Mutating a minibinder against an Rrf2 family regulator

This site posed a problem of mixed chemistry. On the target, an Rrf2 family transcriptional regulator from Planctomycetia, hydrophobic helix side chains lay among arginines, lysines and the polar backbone of strands and loops. A 70-residue minibinder had to cover the greasy surface while accommodating the charges beside it.

Target sequence: MWPSLHGGLTMHISAKTEYACVAILELASRFSDNAPVRIKDIAERHGIPNRFLVQILLQLKGAGLVISIRGASGGYRLAHSPKDISLGQVMAIVDGHANEVFQNSENSTPLSSVLLATWNQMLSQQTSQLHKISIADLLERSHGQSEAMYYI

Starting binder: SGMTKAERRRRMRELRERARRLGLEPIAEQVPDPDELFDQVDIGDDDAENIMEAFALVEAEFERDIRRAQ

Predicted complex (target, then binder):
């Protein structure tokens, strides 16, 4: 099995990270209604196992991206406008990772050092691009994608 | 509901152990680590009610998975 930058420089997204992005998109879709969303509803609508969703919501709340509303009409809501939350931000919070970087072994050479620097620059650019994509941008794209799936 | 964080922690741990006793290691490994997860929940937080309800959903989810595997 190749490492996950392991398929070369291909980005790897865990199931948990995918579920977190979907959960944020669901909350974003309800943000303008100012309506809290129940955990059960997020899980059922998007087929997210509760065991992942609980962990995700705790991480997002701890990072200040969601808030919990108490009571019979309660649930979770975004703490900020979807325009102010980036895809990169959500992914970084849920994965809990520093960006992976290529590192030299003990016996680096000038040529291998240039190669590693080049690869790390590409990883840095990828991370930068993820941080430029807002959740609002993704929500708008999802509307077009959903229509394409249902109409031919 | 009225269940404490400590009680939820114990029930999650018991679900893991029950799955293991039944030879259902894949299910047992899918139960969240209660020590890691529940240390993040403060009983005094505004979200305690919503989070405790979510843990009940997680427990029901694993109970169903255990029944289906038997």
């Amino acid at each position: 099995m190749w490492p996950s930058l392991h398929g070369g420089l291909t980005m790897h997204i865990s199931a948990k990270t995918e579920y977190a992005c979907v959960a944020i998109l669901e909350l974003a879709s309800r943000f303008s209604d100012n309506a809290p969303v129940r955990i059960k509803d997020i899980a059922e609508r998007h087929g997210i196992p509760n065991r992942f969703l609980v962990q995700i919501l705790l991480q997002l709340k701890g990072a200040g991206l969601v808030i919990s509303i108490r009571g019979a009409s309660g649930g979770y809501r975004l703490a900020h406008s979807p325009k102010d939350i980036s895809l990169g931000q959500v992914m970084a919070i849920v994965d809990g990772h520093a960006n992976e970087v290529f590192q030299n072994s003990e016996n680096s050479t000038p040529l291998s050092s240039v190669l590693l620097a080049t690869w790390n620059q590409m990883l840095s650019q990828q991370t930068s691009q993820l941080h430029k994509i807002s959740i609002a941008d993704l929500l708008e794209r999802s509307h077009g994608q959903s229509e394409a799936m249902y109409y031919i | 509901s009225g269940m404490t964080k400590a009680e939820r922690r114990r029930r999650m741990r018991e679900l893991r152990e029950r799955a293991r006793r039944l030879g259902l290691e894949p299910i047992a490994e899918q139960v969240p680590d209660p020590d890691e997860l529940f240390d993040q929940v403060d009983i005094g937080d505004d979200d305690a009610e919503n989070i405790m309800e979510a843990f009940a959903l997680v427990e029901a989810e694993f109970e169903r998975d255990i029944r289906r595997a038997q």

All structures were models, and every effect on binding was predicted from them rather than measured. Each mutant was compared with the parent, the best design up to that point.

The first mutant changed D to S at position 47, L to Y at 57 and D to K at 65, all in binder helix 4. D47 had formed a salt bridge with target K61, L57 had rested on target K40 and N50, and D65 had grazed target R51. The mutant ranked lower and could not be placed reliably. Removing two acids and adding a lysine may have suited this basic surface poorly.

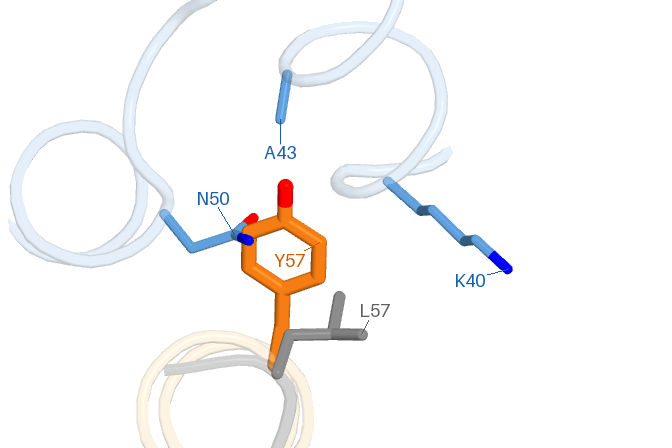
L to Y at 57, overlaid on the parent's pose near target K40, A43 and N50, with the old side chain gray, the new one orange and target residues blue. In every panel, a dashed line is a polar contact in that particular model; the description keeps to bonds found in a majority of the models.

Next came F to L at position 55, L to E at 57 and V to L at 58. F55 had touched target V54, L57 target K40 and N50, and V58 target N50, R51 and V54. Predicted affinity fell. No dependable pose emerged, leaving the responsible mutation unclear.

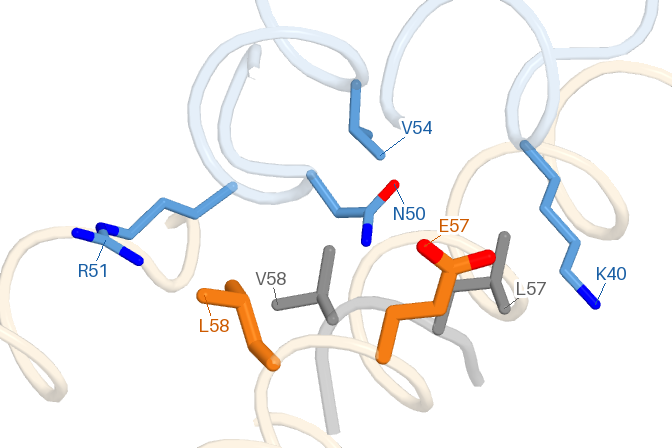
L to E at 57 and V to L at 58, overlaid near target K40, N50, R51 and V54.

V to F at position 41, a loop residue lying against target L58, was paired with L to H at 57, beside target K40 and N50. The pair was predicted to be harmless but no improvement, and was not kept. F41 reached target Q59 as well as L58, while H57 touched only target N50. Gains and losses elsewhere may have cancelled.

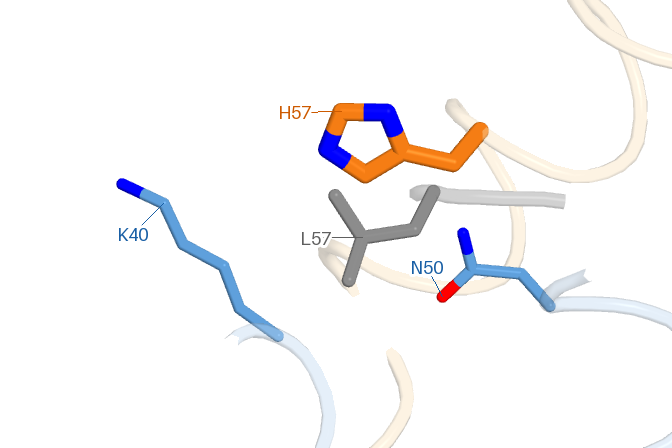
L to H at 57 with target K40 and N50.

L to H at position 15, in helix 1, and G to T at 44, in a loop, replaced residues without steady target contacts. The mutations were expected to hurt, and the pose became uncertain. Contacts offered no explanation, though histidine might have disturbed the binder's own packing.

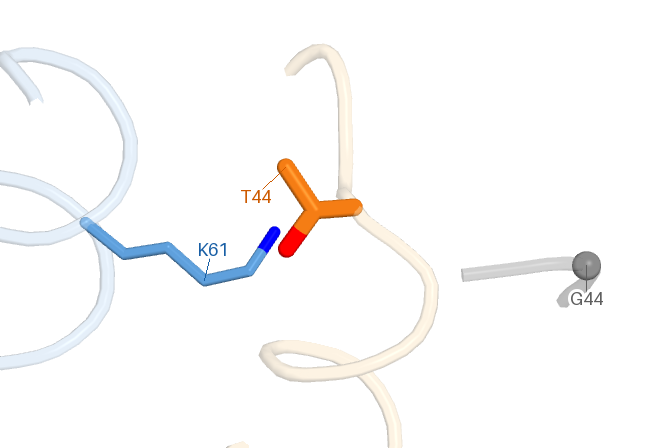
G to T at 44, overlaid near target K61.

The following mutant carried L to Y at position 22, a helix 1 residue not engaging the target, and E to D at 53, which had formed a salt bridge with target R38. It ranked lower, without a trustworthy pose. The charge at 53 was conserved, and the two effects could not be separated.

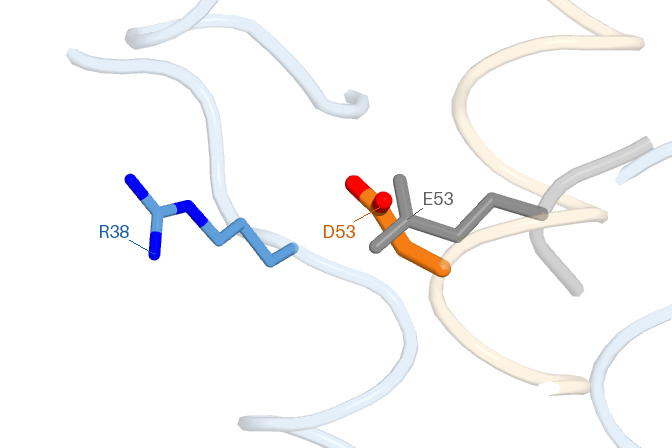
E to D at 53 with target R38.

V to F at position 41 was then combined with F to L at 55, where the old residues touched target L58 and V54, respectively. Predicted affinity rose, and this became the parent. F41 spanned target L58 and Q59, and L55 still met target V54. Binder I43 and I51 also gained packing on target L58 and V54, respectively, suggesting better coverage of the hydrophobic patch. Each mutation had appeared before without a gain, so context seemed to matter.

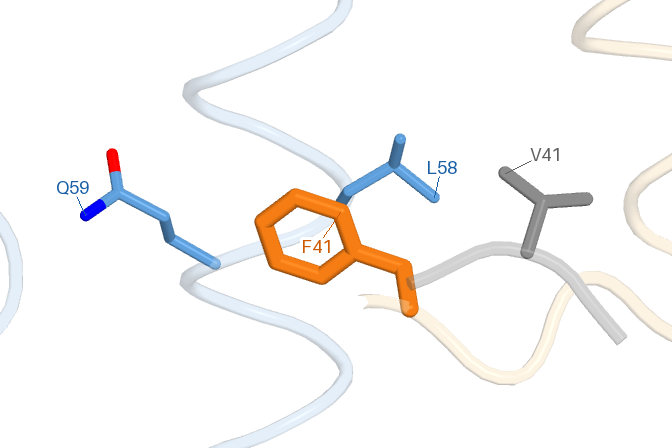
V to F at 41 with target L58 and Q59.

On this parent, I to K at position 43 and L to W at 55 altered the residues resting on target L58 and V54. The pair was expected to reduce affinity. Neither new side chain held a steady contact, and binder F41 lost its packing too. A charge and a bulky indole probably fitted the patch poorly.

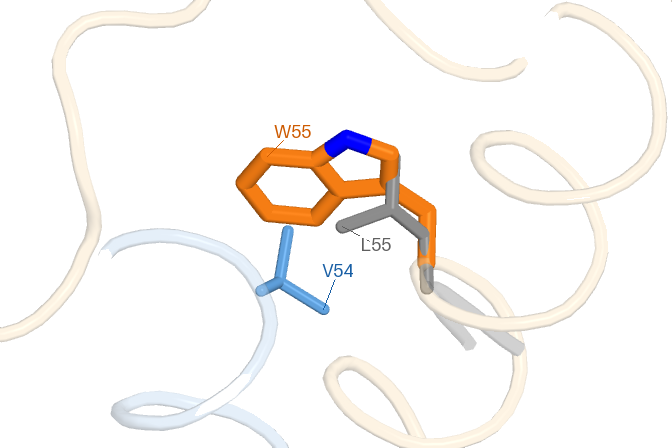
L to W at 55 with target V54.

A to R at position 54 came with F to M at 62. A54 had sat against target I39, while F62 now had no steady contact. Predicted affinity fell sharply, and no reliable pose was found. A long cation was plausibly hard to accommodate between target R38 and K40, although it was not tested alone.

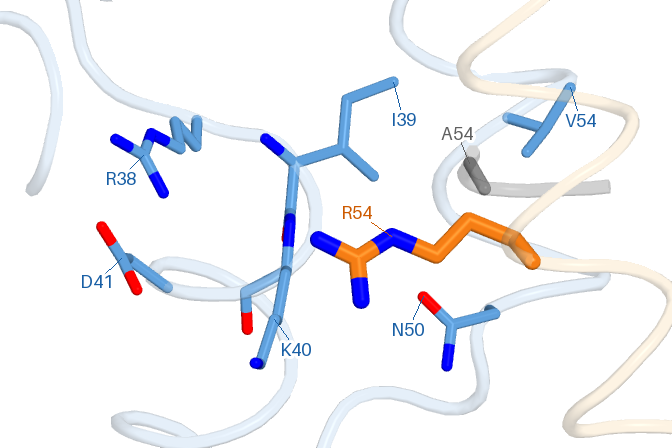
A to R at 54, overlaid near target R38, I39, K40 and V54.

E to D at position 29, a helix 2 residue without steady contact, accompanied L to H at 57, which in this parent touched target N50. The mutant ranked higher and became the parent. H57 lay against target K40, and D29 brushed target R51. Binder Q30 gained hydrogen bonds to the side chain and backbone of target N50, plus a backbone-to-backbone bond with target R51. That network may have outweighed some lost hydrophobic packing.

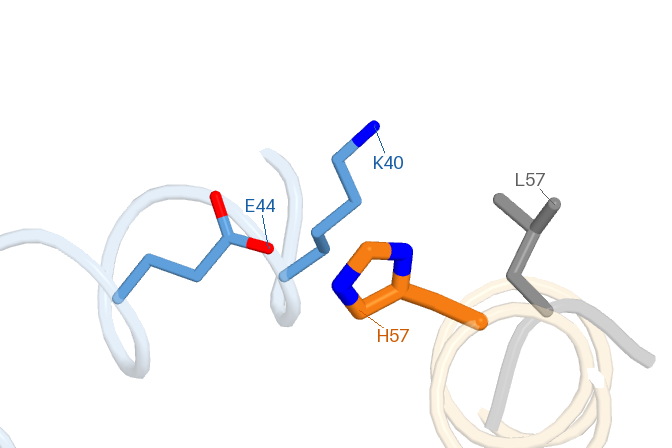
L to H at 57 near target K40 and E44, with the old binder overlaid on the new pose.

Two helix 4 acids were shortened, E to D at position 49 and E to D at 53. E49 had hydrogen-bonded to the backbone of target G71, and E53 had paired with target R38. Predicted affinity was essentially unchanged, and the parent stayed. D49 formed a salt bridge with target R70 and D53 kept the one with R38, so charge appeared to matter more than length here.

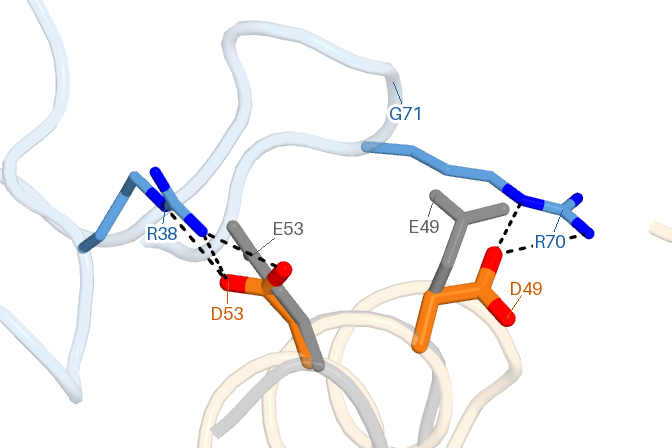
E to D at 49 and 53 with target R38, R70 and G71.

In the loops, V to L at position 31 was tried with F to N at 41. V31 had skimmed target R51, and F41 had covered target L58 and Q59. The mutant ranked far lower. L31 made no steady contact, N41 hardly reached target L58, and the hydrogen bonds from binder Q30 vanished. A small amide was probably a poor cover for leucine, though either mutation could have shifted helix 2.

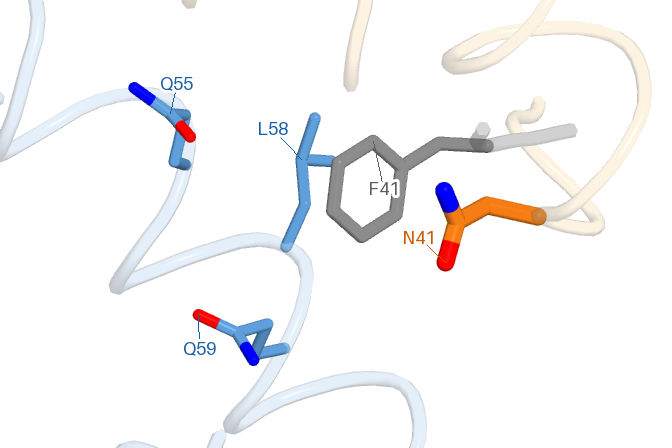
F to N at 41 with target Q55, L58 and Q59.

Q to M at position 30 replaced the residue hydrogen-bonded to target N50 and R51, and E to L at 36 replaced one in helix 3 that grazed target Q55. Together they were predicted to be very harmful. M30 only brushed target N50 and R51, and L36 remained marginal. Methionine lacks glutamine's polar amide, which likely explained the loss of the network.

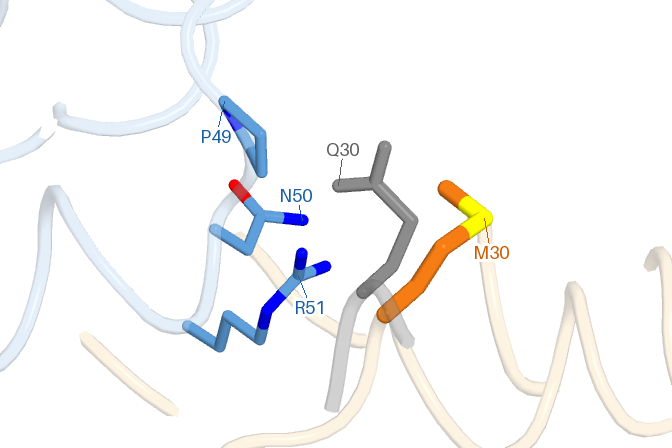
Q to M at 30 with target P49, N50 and R51.

Another mutant combined R to L at position 8, Q to E at 30 and R to A at 68. Only Q30 had steadily touched the target, at N50 and R51. The set was expected to enhance affinity and became the parent. E30 preserved the hydrogen bonds, while binder D46, D47 and N50 gained bonds to target S68. All three mutations made the binder more negative, which may have suited the basic site.

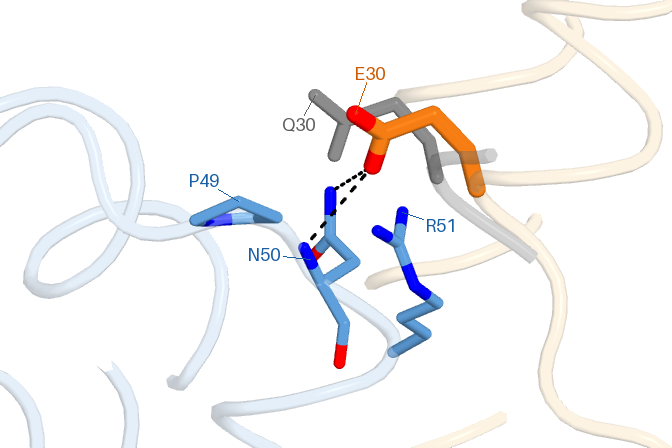
Q to E at 30 with target P49, N50 and R51.

D to N at position 29 and L to S at 37 followed. The backbone of D29 had bonded to target R51, and L37, in helix 3, had packed against target V54 and L58. Predicted affinity fell. N29 retained the backbone bond, but S37 made no steady contact and binder E30 lost a bond to target N50. Serine was probably too small and polar to replace leucine.

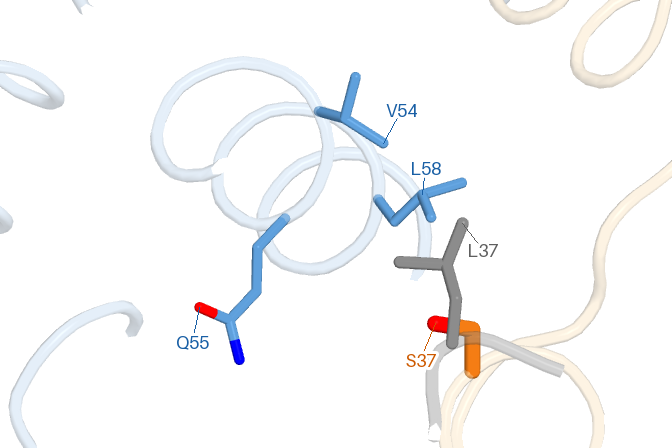
L to S at 37 with target V54, Q55 and L58.

Helix 4 then received D to Y at position 46, I to F at 51 and E to G at 53. D46 had bonded to target S68 and paired with R70, I51 had touched target V54, and E53 had paired with target R38. The mutations were expected to hurt greatly, and the binder had no dependable placement. Two salt bridges were removed at once, and glycine may also have weakened the helix.

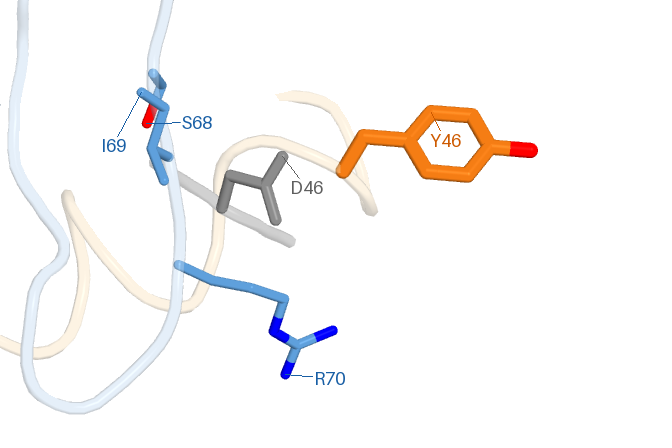
D to Y at 46, overlaid near target S68, I69 and R70.

L to G at position 37 and D to K at 46 changed the residue on target V54 and L58 and the partner of target R70. This mutant ranked much lower, with no credible pose. Glycine offered no side chain for packing, and lysine would be expected to repel the arginine.

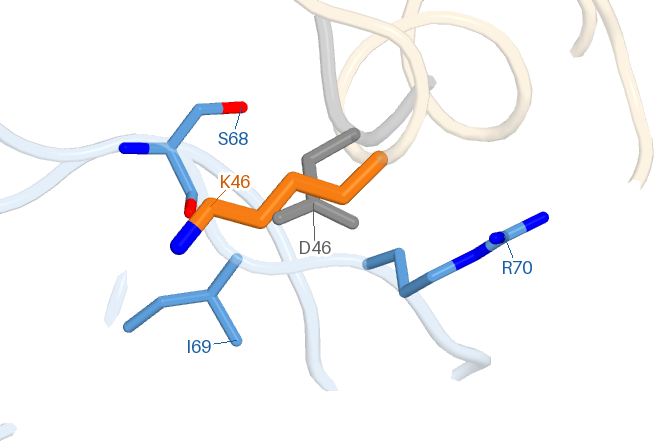
D to K at 46, overlaid near target S68, I69 and R70.

Next were E to D at position 30, G to T at 44 and A to V at 54. E30 had bonded to target N50 and R51, G44 had grazed target K61, and A54 had touched target I39. Predicted affinity rose, making this the parent. D30 added packing on target N50 and another bond to the backbone of target R51. Binder V54 reached target K40 as well as I39, while T44 stayed peripheral. A closer fit at 30 and 54 was the likely reason, though neither was isolated.

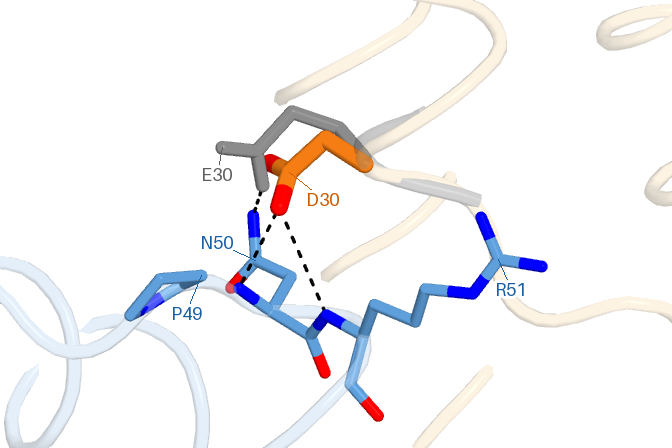
E to D at 30 with target P49, N50 and R51.

R to D at position 16, a helix 1 residue without steady contact, was paired with H to Y at 57, which lay against target K40. The mutant ranked lower. Y57 still touched K40, but binder D30 lost one bond to the backbone of target R51. The larger ring may have nudged the binder, and extra negative charge evidently did not guarantee a gain.

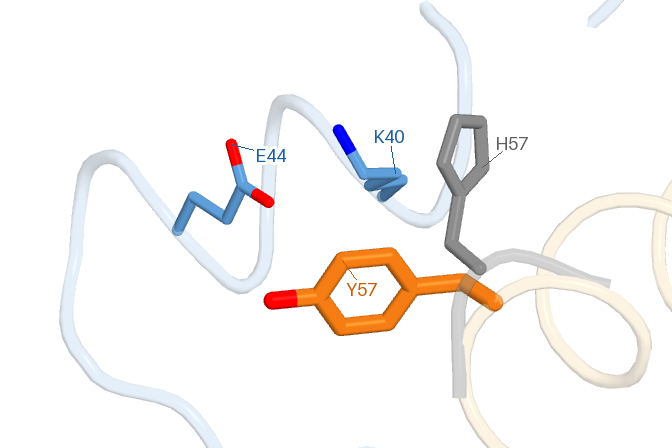
H to Y at 57 with target K40 and E44.

The best design was therefore the parent carrying D30, T44 and V54, which also inherited L8, D29, F41, L55, H57 and A68. It ranked far above the start and had a confidently predicted interface.

Final binder: SGMTKAELRRRMRELRERARRLGLEPIADDVPDPDELFDQFDITDDDAENIMEVLAHVEAEFERDIRAAQ

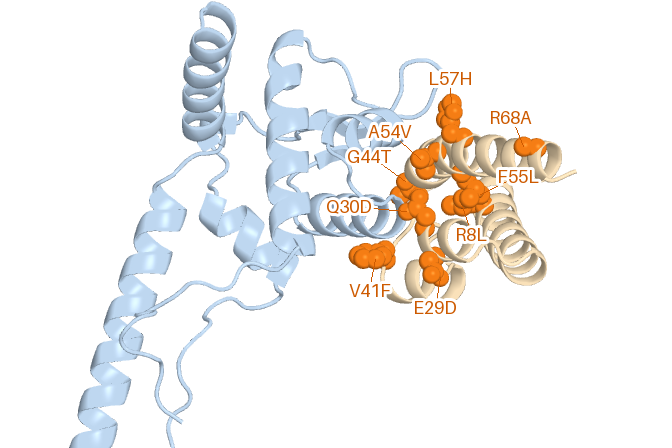
The final complex, with the target pale blue, the binder pale orange and side chains that differ from the start as orange spheres.

Overall, the predictions favored a hydrophobic center bordered by acids and hydrogen bonds. Binder L37, F41, I43 and I51 covered target V54 and L58. Binder D46, D47 and E53 paired with target R70, K61 and R38, respectively, while binder N50 bonded to target S68 and the backbone of I69 and G75. Position 30 favored a hydrogen-bond acceptor facing target N50 and R51, with aspartate in the best design. Near target I39 and K40, valine at 54 and histidine at 57 fitted well.

Because mutations came in groups, individual assignments remained inferences. The predictions argued against polar or tiny residues at 37, 41 and 43, methionine at 30, loss of the interface acids, arginine at 54, tryptophan at 55 and tyrosine at 57.